# Side-chain replacements in a minibinder against a leucine-rich repeat protein

The target is a leucine-rich repeat domain-containing protein from Candidatus Marithrix sp. Canyon 246.

Target sequence: MKAIGIKREPKDNELLKIINLRALNCHANNISSLEPLSSLKNLQQLALQNNQIRRLDPLVSLTHLRKLFCGNNKIVSLAPLKQLKKLQYLSCWKNNITTNYKFIKFTKIRLL

Starting binder sequence: MTIEEFLQEEVGLTEEKVAKLSEEEKEAIAEAYHKAVRDFESGQISKMQEKGNTDEVFAELDKDQEAFFDRLDKAAEKLNQ

Nothing here is measured: all structures and binding effects are computational predictions.

## N53S and F69Y

Carrying N53S and F69Y, the binder is predicted to bind much as before. In the binder's loop, N53 packs against target R22 and A23 and hydrogen-bonds to the A23 backbone. Serine gives up A23, although its own backbone now bonds to R22. On helix 4, tyrosine keeps the phenylalanine's contacts with target Y89 and K108 and adds a hydrogen bond to Y89. The effects may be small or may cancel. The starting design remains the parent sequence.

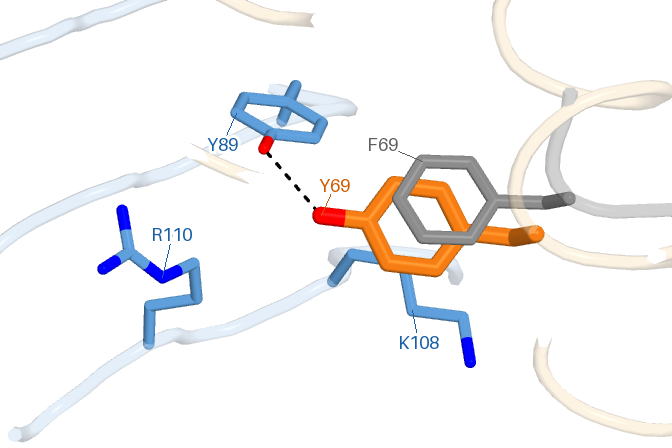
F69Y beside target Y89, K108 and R110, with the old side chain gray, the new one orange and target residues blue. Each close-up shows one of several predicted models, with close polar atoms joined by dashes; the text follows the consensus of the predictions, so the two can differ.

## D55V and D62N

Together, D55V and D62N leave a far weaker predicted binder. Both aspartates sit on helix 4 and form salt bridges, D55 with target R22 and D62 with target R66 and K67. The variant cannot be placed reliably on the target. Removing two negative charges opposite basic residues is the likely cause, though their shares cannot be separated. Both aspartates stay.

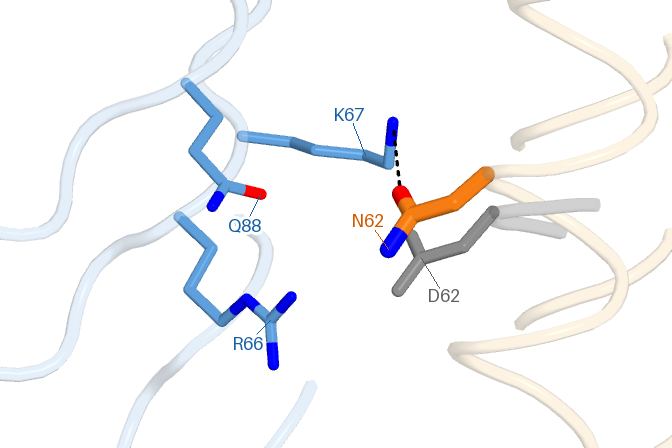
D62N with target R66, K67 and Q88.

## F69Q

The computed affinity with F69Q roughly equals that of the parent sequence. Glutamine still lies against target K108, but trades the ring's packing on target Y89 for a hydrogen bond to target R110. Binder F40 meanwhile picks up contact with Y89. An aromatic ring seems dispensable at this position, but the replacement is not adopted.

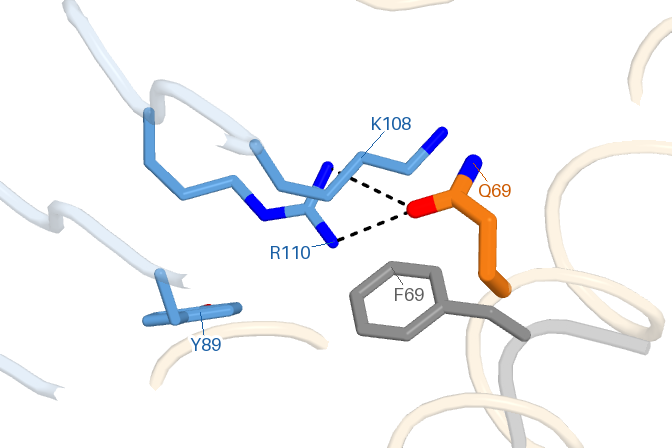
F69Q near target Y89, K108 and R110.

## T54D

With T54D, the binder's predicted grip is about the same. This loop threonine only grazes target R22, and aspartate finds no lasting partner. Binder V37 also loses contact with target R110. Simply putting an acid near an arginine is apparently not enough, and T54 stays.

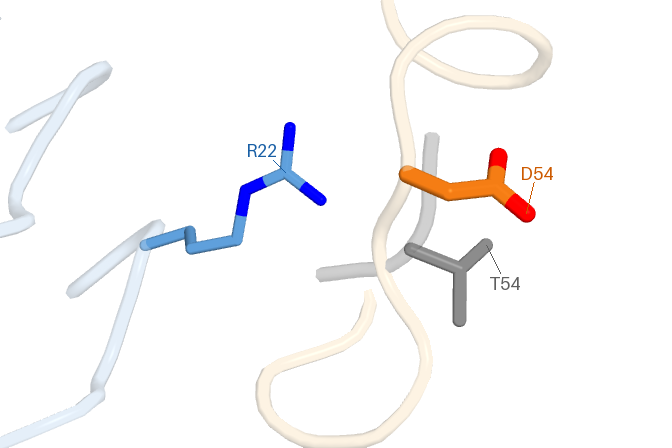
T54D and target R22.

## E41K

Given E41K, the binder is expected to bind far less readily. From helix 3, E41 packs against target F69 and Y89, hydrogen-bonds to target Y89 and S91, and forms a salt bridge with target R110. The lysine variant has no dependable bound arrangement. Lysine cannot accept hydrogen bonds from those hydroxyls and would bring positive charge toward the arginine, which plausibly explains the loss. The variant is dropped.

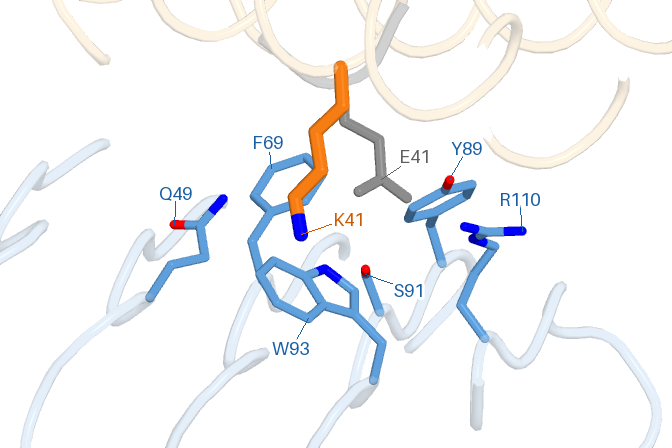
E41K laid onto the parent's pose, with target F69, Y89, S91 and R110.

## M1E

M1E makes for a weaker binder in the prediction. The binder's first residue rests on target L112 as either methionine or glutamate, while elsewhere binder Q44 loses its hydrogen bond to target K67. A carboxylate may be a poorer neighbor for leucine, but the contacts do not settle the cause. M1 is retained.

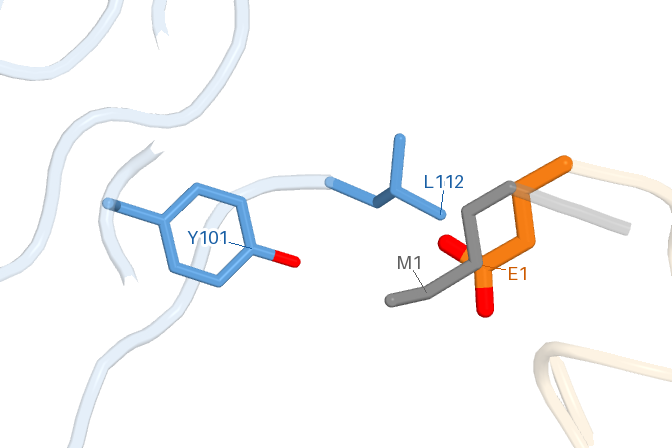
M1E with target Y101 and L112.

## N53Q

The predicted affinity with N53Q exceeds that of the parent sequence. Glutamine preserves the asparagine's packing on target R22 and A23 and its hydrogen bond to the A23 backbone. It adds a bond to the R22 backbone, and its own main chain also bonds to R22. The extra methylene probably lets the amide reach both residues, even as binder M48 and F58 lose contact with target Q45. This variant becomes the parent sequence.

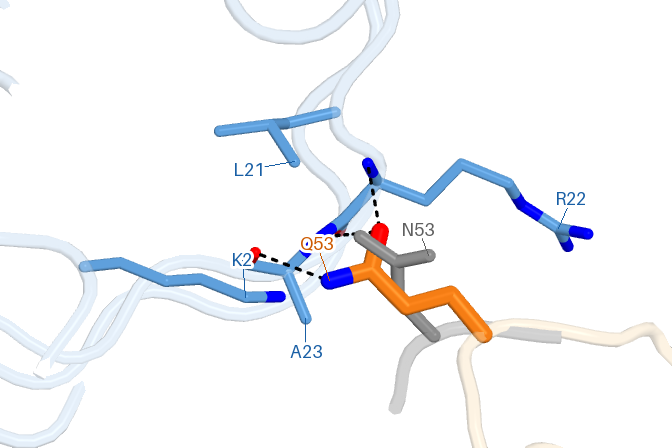
N53Q alongside target L21, R22 and A23.

## F6A

With F6A, the modelled binder grips the target better. The phenylalanine on helix 1 only brushes target L112 in the current parent, whereas alanine packs against it. Nearby, binder E10 gains contact with L112 and hydrogen bonds to the backbone of target L111 and L112, although binder F40 leaves target Y89. Removing the ring seems to let helix 1 settle against the target's C-terminal end. F6A joins N53Q in the parent sequence.

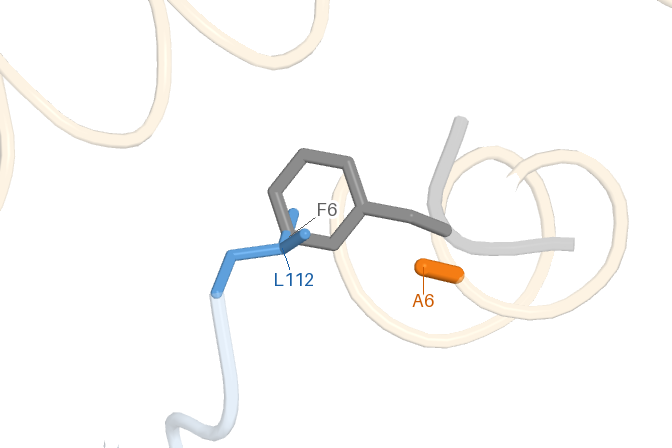
F6A beside target L112.

## F58Y

Bearing F58Y, the binder is predicted to bind less readily. On helix 4, F58 lies against target R22 and Q44. Tyrosine keeps R22, bonds to its backbone and touches target A23, but leaves Q44. The added hydrogen bond apparently does not repay the shifted packing or the cost of taking a hydroxyl out of water. The replacement is discarded.

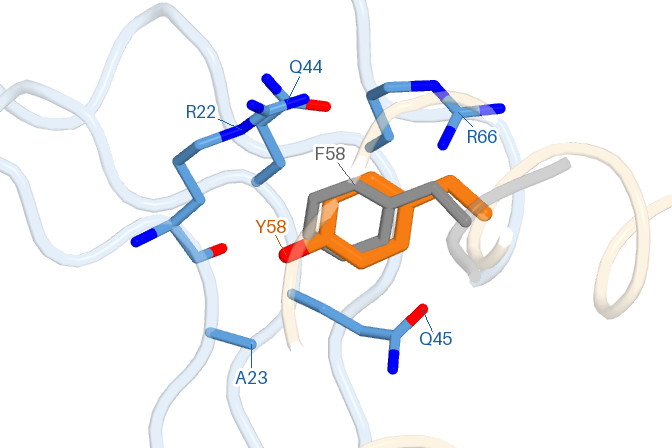
F58Y among target R22, A23, Q44 and Q45.

## F58N

F58N leaves a much weaker predicted binder. Asparagine hydrogen-bonds to target Q45 but gives up the ring's packing on target R22 and Q44. Farther away, binder E10 and Y33 lose interactions with target L112, and binder H34 with target W93. Taken with the tyrosine result, this suggests that the fit of a nonpolar ring matters more here than a hydrogen bond. F58 stays.

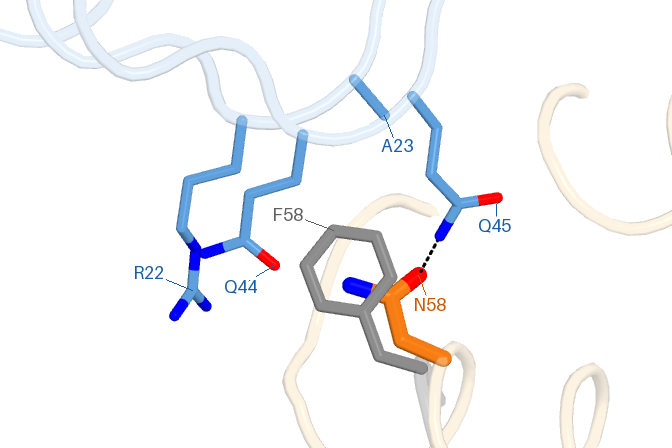
F58N with target R22, A23, Q44 and Q45.

## R38V

The affinity computed for R38V about matches that of the parent sequence. On helix 3, R38 packs against target W93 and hydrogen-bonds to target S91 and the L112 backbone. Valine keeps only the packing, while binder E41 gains a bond to W93 and binder F40 meets target Y89. The arginine's hydrogen bonds seem either modest in value or readily compensated. The parent sequence is unchanged.

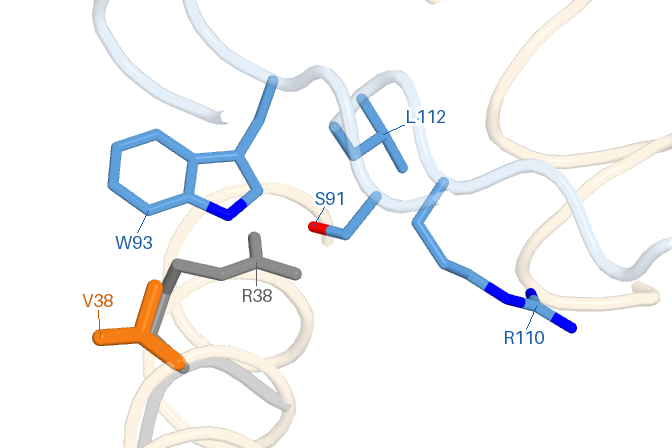
R38V near target S91, W93, R110 and L112.

## Q53R

With Q53R, the predicted grip is far worse. Arginine still touches target A23 and bonds to its backbone, but all the glutamine's interactions with target R22 disappear. Binder Y33 and R38 lose contacts too. A long, positive side chain probably sits badly beside R22, where neutral asparagine, serine and glutamine are all accommodated. Q53 is kept.

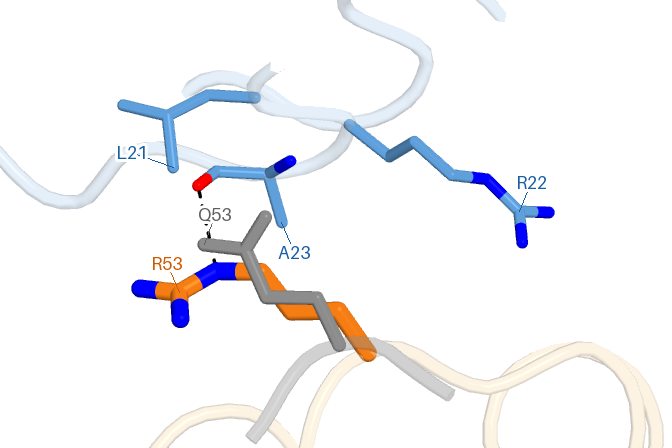
Q53R alongside target L21, R22 and A23.

## V37A

Carrying V37A, the binder is expected to bind about as readily as before. This helix 3 valine has only a glancing contact with target Y89, and alanine rests on target R110 instead. Among other shifts, binder H34 exchanges packing on target W93 and L112 for a hydrogen bond to R110. Gains and losses appear to balance, and V37 remains.

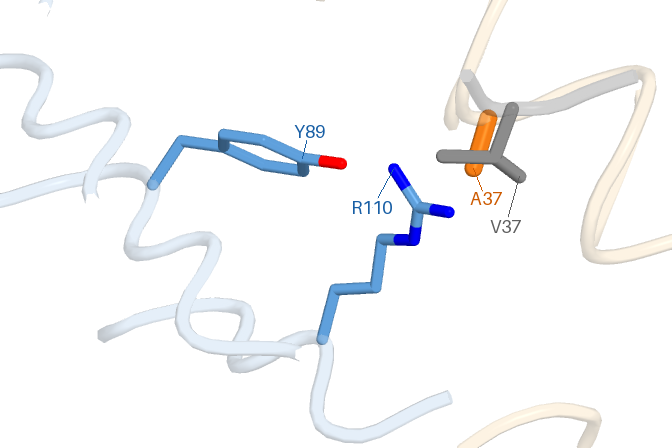
V37A with target Y89 and R110.

## Q65E and F69Q

Q65E and F69Q together yield a stronger predicted binder. On helix 4, glutamate turns the hydrogen bond from Q65 to target K67 into a salt bridge and still lies against target Y89. Q69 swaps the ring's packing on target Y89 and R110 for a hydrogen bond to R110. Binder V37 and F40 gain packing, while binder R38 loses its hydrogen bonds.

F69Q alone makes little difference in the starting design, which points toward the new charge pair. However, the background has changed and Q65E is never tested alone, so the credit belongs to the combination. Both replacements enter the parent sequence.

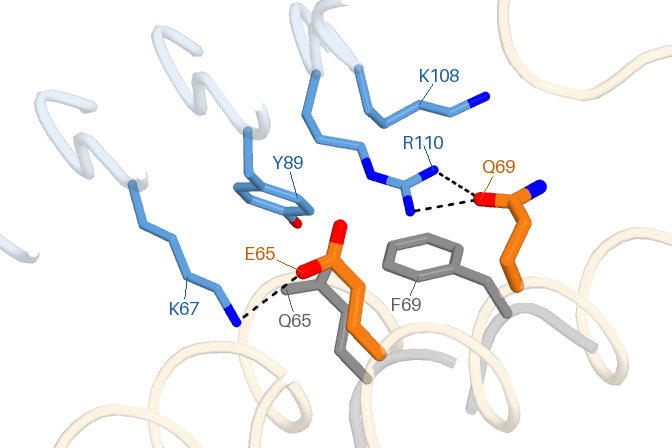
Q65E and F69Q with target K67, Y89, K108 and R110.

## F40W and E41W

The predicted affinity with F40W and E41W trails far behind that of the parent sequence. On helix 3 of the parent, F40 touches target Y89, while E41 packs against target F69 and Y89 and bonds to Y89 and S91. No convincing complex emerges for the variant. Crowding by two indoles and loss of the carboxylate are both plausible causes. Neither replacement is kept.

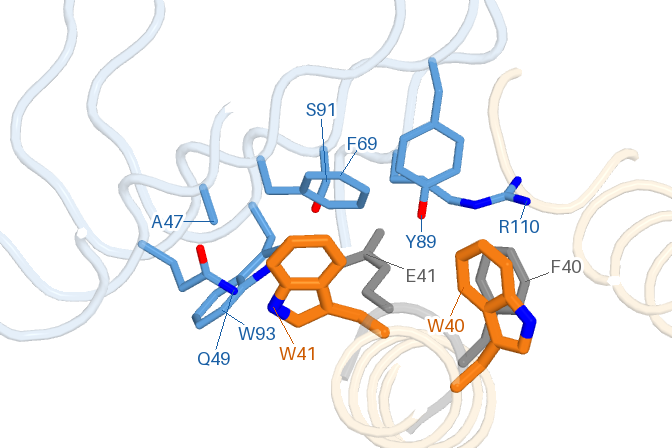
F40W and E41W with target F69, Y89, S91 and W93.

## E9Q and E41K

With E9Q and E41K, the binder is predicted to grip far worse, and its position on the target is uncertain. E9Q removes the helix 1 charge that pairs with target K102, and E41K removes the acceptor for target Y89 and S91. Since E41K alone is very damaging in the starting design, it could account for this result, leaving the effect of E9Q unknown. The parent sequence stands.

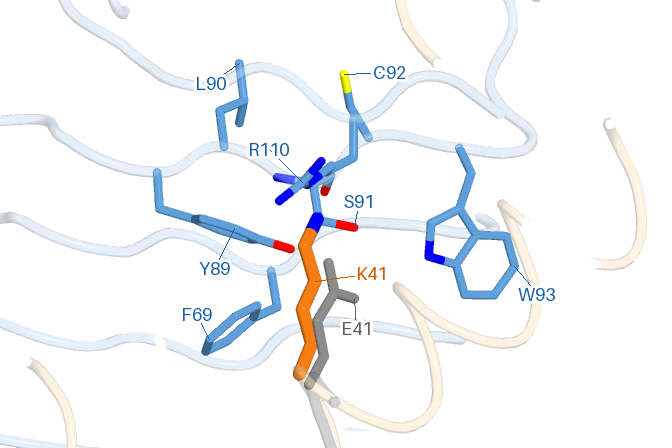
E41K laid onto the parent's pose, with target F69, Y89, S91, W93 and R110.

## The final sequence

The best design carries F6A, N53Q, Q65E and F69Q. It is predicted to bind far better than the starting design, and its interface is modelled with confidence.

Final binder sequence: MTIEEALQEEVGLTEEKVAKLSEEEKEAIAEAYHKAVRDFESGQISKMQEKGQTDEVFAELDKDEEAFQDRLDKAAEKLNQ

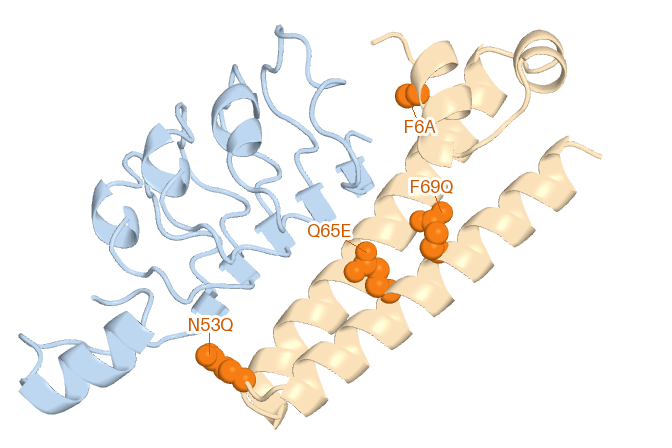
The whole final complex, with the target pale blue, the binder pale orange and side chains that differ from the start as orange spheres.

## What this target wants from a binder

The predictions favor acidic side chains with definite partners. Binder E41 appears central, hydrogen-bonding to Y89 and S91 on the target's strands. Around it, binder D55 pairs with target R22, and binder D62 and E65 with target K67. Binder E65 does well in combination with Q69, whose amide reaches target R110.

Near target R22, the preference is for glutamine at binder position 53, bonding to the target's backbone, and phenylalanine at 58 for packing. At the target's C-terminal end, a small alanine at binder position 6 is favored, apparently helping binder E10 reach the backbone, and methionine does better than glutamate at position 1. Binder positions 37, 38, 54 and 69 tolerate the replacements tried.

The predictions argue against positive charge at binder positions 41 and 53, paired tryptophans at 40 and 41, neutralizing 55 and 62 together, and trading the packing of F58 for a hydrogen bond.